# Reading a Nanobody Interface on a YlxR Domain Surface

## The surface and the two sequences

The target is a YlxR domain-containing protein from an unclassified Candidatus Peregrinibacteria bacterium. The binder is a nanobody, a single antibody domain that reaches its target mainly through three loops, CDR1, CDR2 and CDR3. Residues are numbered sequentially along each chain.

Target sequence: MVSLRTCIGCRQKFPQLELLKITRLKNQTIKIIFPLVKEMGESGRSVYLCPKTGCFDKCFKRKGKDGVEYGLKVKVDDKTRNSILEKIDKTEN

Starting nanobody: QVQLVESGGGLVQVGGSLRLSCVVSGSFFRYGLIGWYRQAPGKRREMVADIFLLGRTDYAGSVKGRFTISRDNAKKTSYLQMNNVKPEDTGVYYCRLFSLGSYWGQGTQVTVSS

The two are predicted to dock like this:
């Protein structure tokens, strides 16, 4: 059985195995999780994102209830946003 | 761990064809997104094509209809078929695996000559 999730960027459904998982932990920090990484029991709000710069751009331009900060219930500072971008696309190579 | 090795680059005449290969060493190829990117001199690296685990593809507008990405999960290999090449296709082509992490190959040079 393939578990589907919605990409917060393009709003289409894809297998979870194809998506980056962005999770807000209890200590308010944001963890970026690749699909095959085992997660040690922490619960928290999550959003999912295609690992593509186009979806990254769309999800951080969204406002209100469709946005990343609403989905995570936490502000996402520039450092965290850049960390997500680095996992998607490293343009400074 | 995980290594990506591109091959198949070289000189090609305008309007010609070239096939690039990316061989992935490691056990997680079948779970990952494979992408091809290119970097022209003096420009930033740009996406060319993506292929997802279950075969969904996506292309940059500049290559749509001319390039085809494919994957052979049994051989842990992705291919980029480049047809009707143009001078603007010149650059270093990189493959990328998104799986347990984001992994890049060393790149292979493609030069389109008139």
């Amino acid at each position: 059985m393939v578990s589907l999730r919605t990409c917060i960027g393009c709003r289409q459904k894809f297998p979870q195995l194809e998506l980056l998982k962005i999770t807000r932990l209890k200590n308010q920090t944001i963890k970026i999780i690749f699909p095959l990484v085992k997660e040690m029991g922490e619960s928290g709000r999550s959003v999912y994102l295609c690992p593509k710069t186009g979806c990254f751009d769309k999800c951080f331009k969204r406002k209100g209830k469709d946005g990343v900060e609403y989905g995570l219930k936490v502000k996402v500072d520039d450092k965290t946003r850049n960390s997500i971008l680095e996992k998607i696309d490293k343009t400074e190579n | 761990q995980v290594q990506l090795v591109e091959s198949g680059g070289g000189l090609v005449q305008v309007g010609g064809s070239l096939r690039l290969s990316c061989v992935v060493s490691g056990s997680f190829f079948r779970y990952g997104l494979i992408g091809w990117y290119r970097q022209a001199p003096g420009k930033r690296r740009e996406m060319v094509a993506d292929i997802f685990l279950l075969g969904r593809t996506d292309y940059a507008g500049s290559v749509k209809g001319r390039f085809t990405i494919s994957r052979d999960n049994a051989k842990k290999t992705s291919y980029l078929q480049m047809n009707n090449v143009k001078p603007e296709d010149t650059g270093v082509y990189y493959c990328r695996l998104f799986s347990l992490g984001s992994y890049w190959g060393q790149g292979t040079q493609v030069t389109v000559s008139s």

The target surface considered here mixes two kinds of chemistry. Greasy residues, among them F14, P15, L20, F34, P35, L36 and V37, lie near charged ones: E18, K52, K87 and K90. A binder must cover the first group without leaving the second unanswered.

No laboratory affinity measurements stand behind the outcomes below; they, like the structures, were computed. Each step altered the best design so far, called the parent. The first parent was the starting nanobody, for which no reliable modelled pose was available.

## CDR1 and CDR2 near E18, and the tip of CDR3

The first step made two changes, F28I in CDR1 and L54F in CDR2. Toward the target, the F28I + L54F variant was predicted to be the stronger binder, and it became the parent. In its model, the binder's F54 packed against target residues V2, P15 and E18, and its backbone hydrogen-bonded to E18. I28 made no lasting contact. An aromatic ring suits a greasy neighbor such as P15, but without a trustworthy earlier pose the gain cannot be assigned to either change.

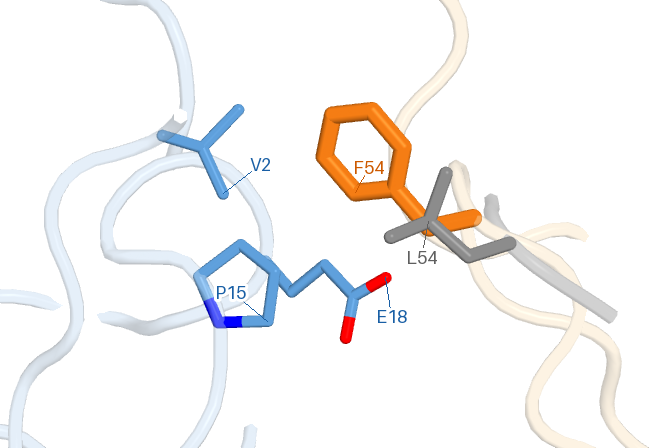
Close-up of L54F near target residues V2, P15 and E18, with the old side chain in gray, the new one in orange and the target in blue. Here and below, any dashes link polar atoms that lie close in one sampled model; only those that persist from model to model count as bonds in the text.

The next step placed a negative charge in CDR3 with G101E. The variant's engagement with the target was expected to remain about steady, so the parent was kept. G101 had made no steady contact; E101 formed a salt bridge with the target's K90. Meanwhile, the neighboring L100 lost its packing on L36. The new charge pairing may have been offset by that lost greasy contact.

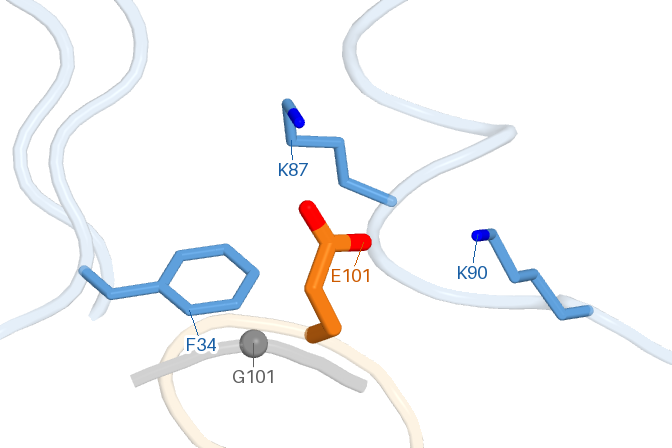
Close-up of G101E near target residues F34, K87 and K90.

The third step returned to CDR2 with F54H. With this change, binding was predicted to improve, and the variant became the parent. F54 had packed on V2, P15 and E18. H54 gave up V2 but kept the other two, kept its backbone hydrogen bond to E18, and added a side-chain hydrogen bond to the same residue. Nearby, F52 now packed on F14 and C50, and the backbone of L53 also bonded to E18. Histidine is both aromatic and polar, which plausibly suits a spot where a proline sits beside an acid.

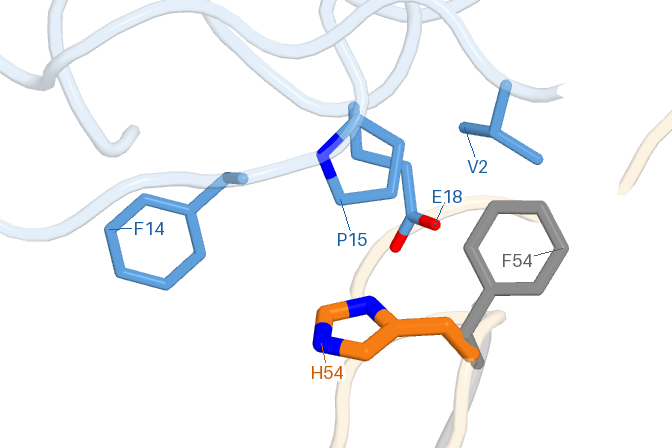
Close-up of F54H near target residues V2, F14, P15 and E18.

## CDR3 against the F34–V37 stretch and the K90 edge

This step enlarged two adjacent CDR3 residues, L100W + G101L. The predicted effect was strongly unfavorable for binding, and the parent stayed. In the parent, L100 packed on the target's L36 and V37 and shared a backbone-to-backbone hydrogen bond with P35, while G101 only grazed F34. The variant gave no dependable pose. The added bulk may not fit here, though the pair does not show which residue was at fault.

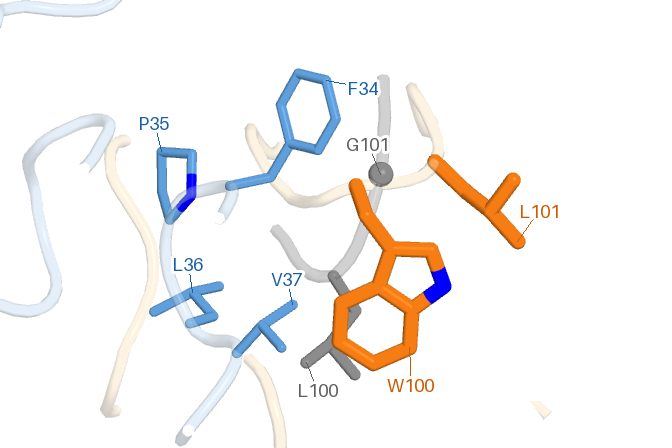
Close-up of L100W + G101L near target residues F34, P35, L36 and V37.

Two other CDR3 positions changed next, R96K + S102E. This variant was predicted to be a much weaker binder, and the parent was retained. The side chain of R96 had hydrogen-bonded to the backbone of the target's I88 and K90, and S102 had packed on F34. Neither replacement could be placed reliably. K96 keeps the positive charge, so charge alone was probably not enough to preserve the arrangement, but the two changes cannot be separated.

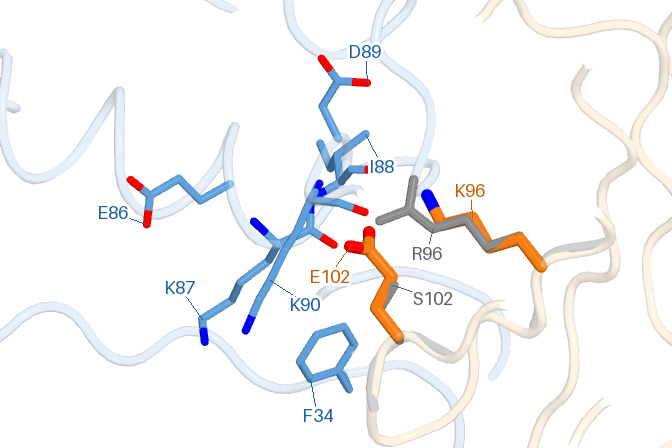
Close-up of R96K + S102E, with the variant laid onto the earlier design's pose, near target residues F34, E86, K87, I88, D89 and K90.

## The CDR2 face: F14, K52 and Q12

The following step paired a CDR2 change with a CDR3 change, F52L + R96W. Engagement with the target was expected to fade severely, and the parent stood. F52 had packed on F14, E18, C50 and K52, a broad set of contacts, while R96 held the backbone of I88 and K90. No trustworthy pose came from the variant. Leucine is greasy but lacks an aromatic ring, and tryptophan lacks arginine's charge; either loss could have contributed.

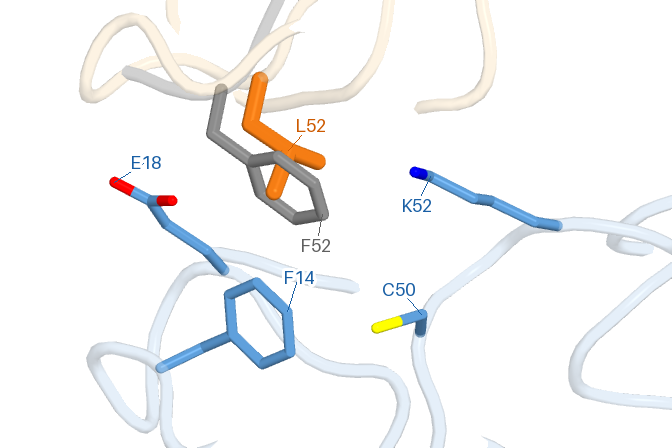
Close-up of F52L near target residues F14, E18, C50 and K52.

D50Q came next, alone, at the start of CDR2. With it, binding was predicted to weaken greatly, so the parent remained. D50 had formed a salt bridge with the target's K52, and the variant had no reliable pose. Glutamine is polar but uncharged, so it cannot replace that salt bridge, which is the likeliest reason for the drop.

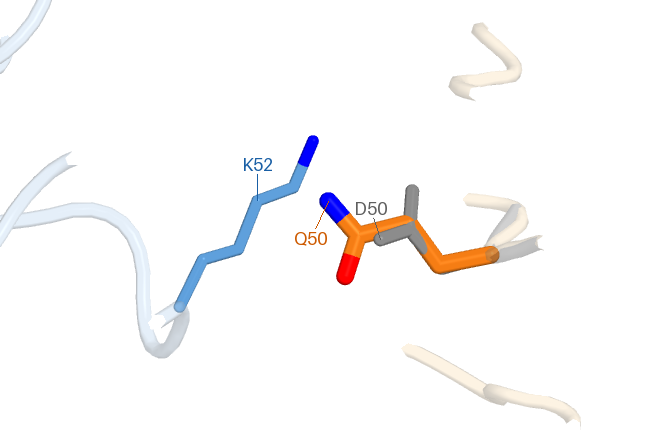
Close-up of D50Q, with the variant laid onto the earlier design's pose, near target residue K52.

R56M, also in CDR2, was then tested by itself. Its computed effect was unfavorable, and the parent was kept. R56 had hydrogen-bonded to the target's Q12 and packed on F14. M56 kept the packing but lost the hydrogen bond. Elsewhere, R30 gained a bond to the backbone of L36, and W104 lost its packing on K90. Methionine's lack of a polar group may have mattered, though the shifts elsewhere leave room for doubt.

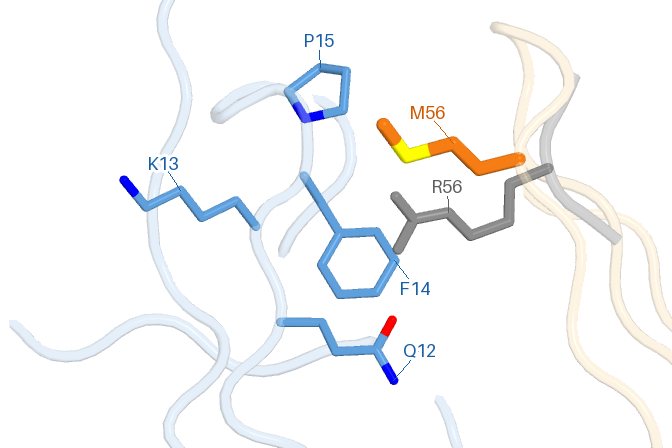
Close-up of R56M near target residues Q12, K13, F14 and P15.

Position 52 was revisited with F52N and nothing else. Toward the target, this variant was predicted to be far weaker, and the parent held its place. The ring that had covered F14, E18, C50 and K52 was gone, and no dependable pose replaced it. Asparagine is small and polar, a poor substitute for an aromatic ring against F14.

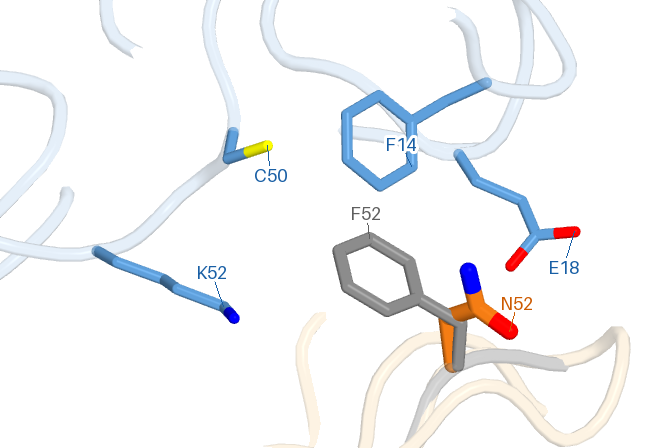
Close-up of F52N, with the variant laid onto the earlier design's pose, near target residues F14, E18, C50 and K52.

## The CDR3 core and the paired loops

The next step moved an aromatic ring along CDR3 with F98I + S99F. The variant's engagement was expected to fall sharply, leaving the parent in place. F98 had packed on the target's F34, P51 and I88, while S99 had made only slight contact with P35 and L36. The variant had no reliable pose. The ring may be needed at 98 rather than one residue along, although the paired changes prevent a firm assignment.

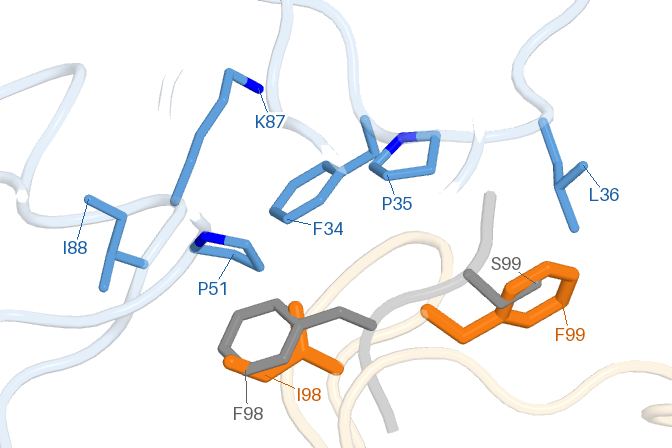
Close-up of F98I + S99F near target residues F34, P35, L36, P51, K87 and I88.

R56H in CDR2 was then joined to S102A in CDR3. With R56H + S102A, binding was predicted to improve greatly, and the variant became the parent. H56 kept both earlier contacts, the hydrogen bond to Q12 and the packing on F14. A102 gave up its packing on F34, but its backbone now bonded to the backbones of K90 and E92. R30 gained a bond to the backbone of L36, R96 gained one to that of P51, and L100 packed on F34. In exchange, F52 left K52, L100 left V37, and W104 lost a bond to the backbone of K90. Histidine, still polar and aromatic, plausibly suits both Q12 and F14, but the credit cannot be divided between the two changes.

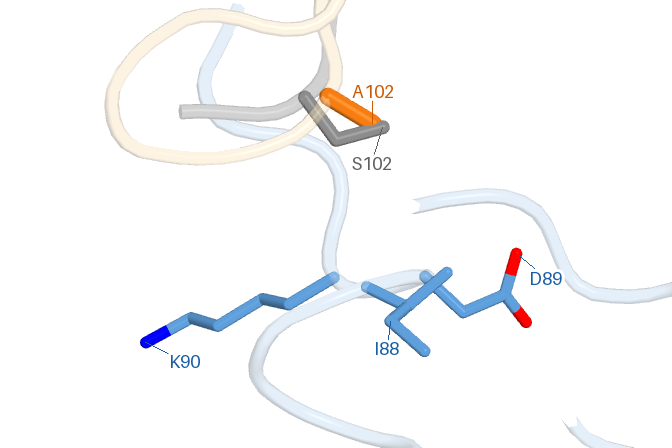
Close-up of S102A, with the old binder laid onto the new pose, near target residues I88, D89 and K90.

## CDR1 at position 28

I28F restored the residue that the starting nanobody carried in CDR1. The computed effect was favorable, and this variant became the parent. Neither I28 nor F28 touched the target steadily. Elsewhere, L53 gained packing on L36 and F98 gained packing on L20, while H56 lost its bond to Q12 and A102 its bond to K90. These mixed contacts do not clearly explain the result.

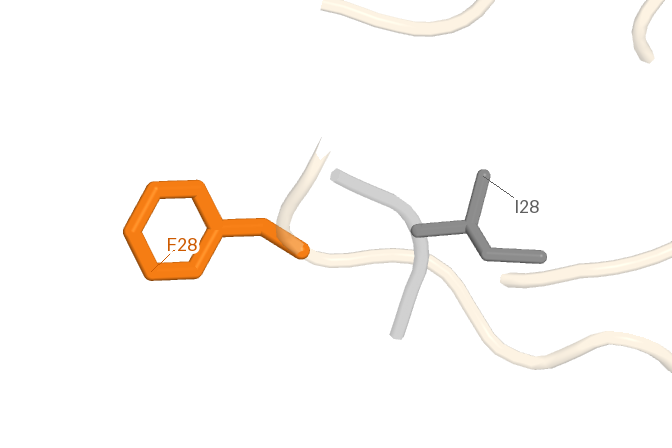
Close-up of I28F, with the old binder laid onto the new pose and no target residue close enough to be drawn.

## The K52 and E92 edges, and F98 again

L33M in CDR1 was combined with Y103T at the end of CDR3. This variant was predicted to bind far more weakly, and the parent stayed. M33 packed on the target's P51 and K52 just as L33 had. Y103, however, had packed on E92 and N93, and T103 hardly met E92. The backbone bond from W104 to N93 also vanished, although A102 gained packing on D89. Loss of the large aromatic side chain at 103 is a plausible cause, but not an isolated one.

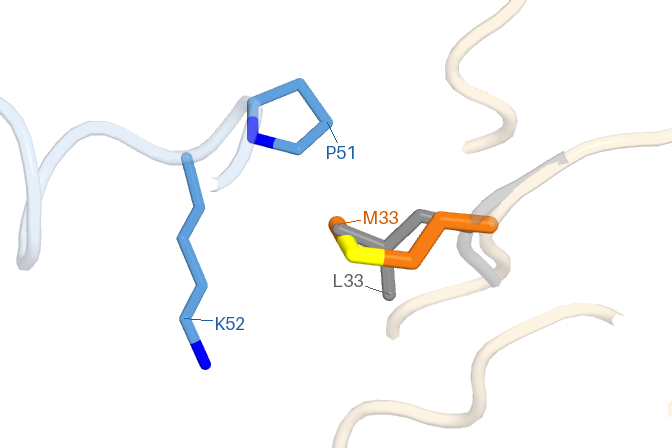
Close-up of L33M near target residues P51 and K52.

The next step trimmed CDR2 and altered CDR3 with H54G + A102S. Engagement was expected to weaken, and the parent was retained. G54 kept only the backbone bond to E18, losing the side-chain bond and the packing on P15 and E18. S102 actually gained bonds, to the backbones of I88 and K90, while keeping the one to E92. H56 regained its bond to Q12, and L33 lost its packing on K52. Glycine has no side chain with which to replace histidine's contacts, which may have outweighed the added bonds.

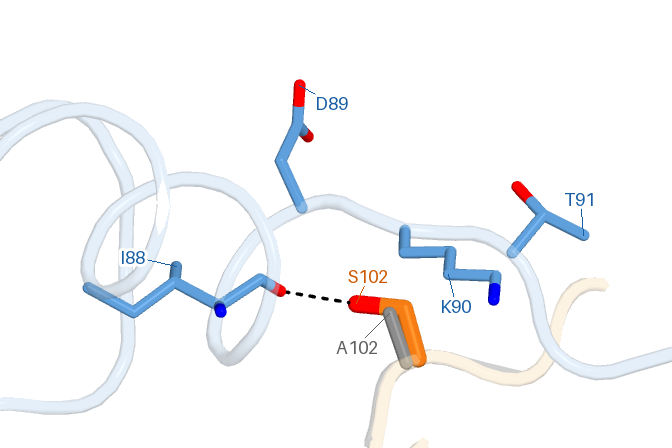
Close-up of A102S near target residues I88, D89, K90 and T91.

F98L + Y103F changed two CDR3 aromatics. Binding was predicted to weaken severely, so the parent was kept. F98 had packed on L20, F34, P35, P51, K87 and I88; L98 kept only F34, P35 and P51. F103 lost the steady contact that Y103 had made with E92 and N93. Packing of L53 on L36 and of L100 on F34 disappeared too, as did A102's bond to E92. Tyrosine's polar hydroxyl may suit the E92 edge better than plain phenylalanine, but the change at 98 clouds that reading.

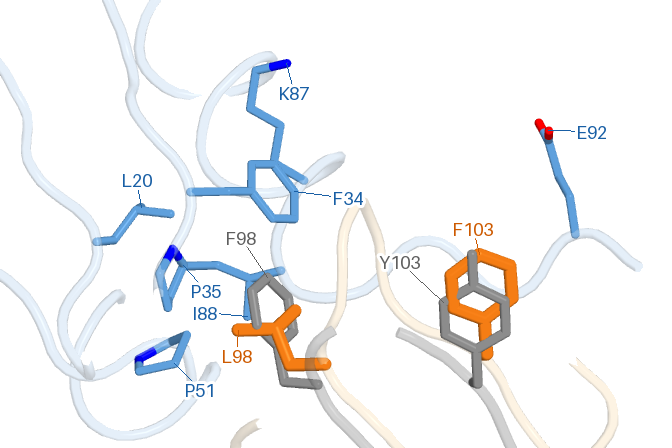
Close-up of F98L + Y103F near target residues L20, F34, P35, P51, K87, I88 and E92.

Another CDR3 pair followed, F98I + G101A. Toward the target, it was computed to be much the weaker binder, and the parent stood. I98, like leucine before it, kept F34, P35 and P51 but lost L20, K87 and I88. A101 still only brushed F34, without G101's slight contacts to K87 and E92. L53 lost L36, L100 lost F34, and Y103 lost N93. A smaller, non-aromatic side chain at 98 probably covers this surface less well, though G101A may have contributed.

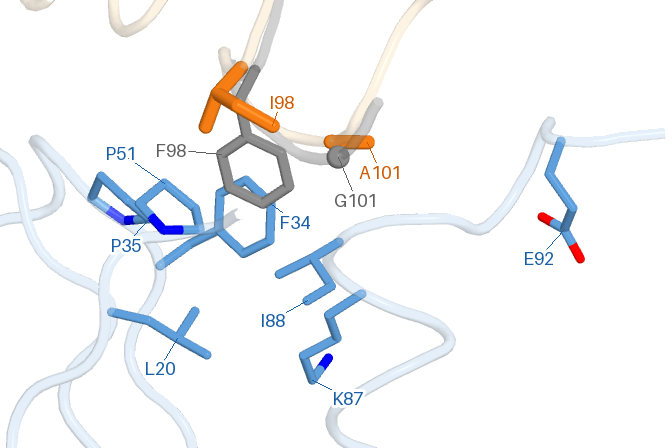
Close-up of F98I + G101A near target residues L20, F34, P35, P51, K87, I88 and E92.

## What this surface asks of a binder

The overall best was the I28F variant. It differs from the starting nanobody by L54H, R56H and S102A, and is predicted to bind far better.

Final nanobody: QVQLVESGGGLVQVGGSLRLSCVVSGSFFRYGLIGWYRQAPGKRREMVADIFLHGHTDYAGSVKGRFTISRDNAKKTSYLQMNNVKPEDTGVYYCRLFSLGAYWGQGTQVTVSS

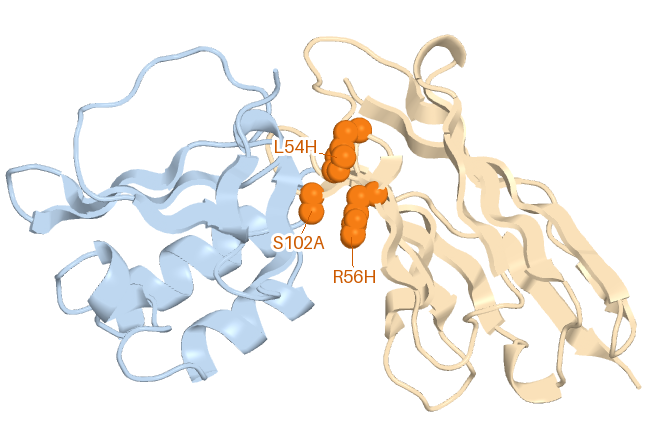
The whole final complex, with the target in pale blue, the binder in pale orange and the side chains that differ from the start as orange spheres.

The predictions favor a binder that answers both chemistries of this surface. In CDR2, an aromatic residue at 52 should cover F14, E18 and C50; asparagine alone was predicted to be very damaging there, and leucine fared no better in a pair. An acid at 50 should meet K52, where neutral glutamine was a poor stand-in. D58 also forms a salt bridge with K52 in the final model.

Position 54 favors histidine, which packs on P15 and bonds to E18. It was predicted to improve on phenylalanine, while glycine fared worse in a pair. At 56, histidine appears suitable and methionine does not, but the bond to Q12 is not essential, since the best design lacks it.

In CDR3, phenylalanine at 98 looks central: it spans the greasy patch from L20 to I88, and every pair that replaced it was predicted to do far worse. Arginine at 96, which bonds to the target's backbone at P51 and I88, and tyrosine at 103, beside E92 and N93, also look worth keeping. The evidence for all three comes only from paired changes.

Small residues seem preferable at 101 and 102, again with some doubt. Bulk at 100 and 101 together was predicted to be harmful, and a lone acid at 101 brought no expected gain despite reaching K90. A new contact is therefore not enough by itself; it must leave the neighboring contacts intact. Phenylalanine at 28 is favored over isoleucine, for reasons the contacts do not reveal.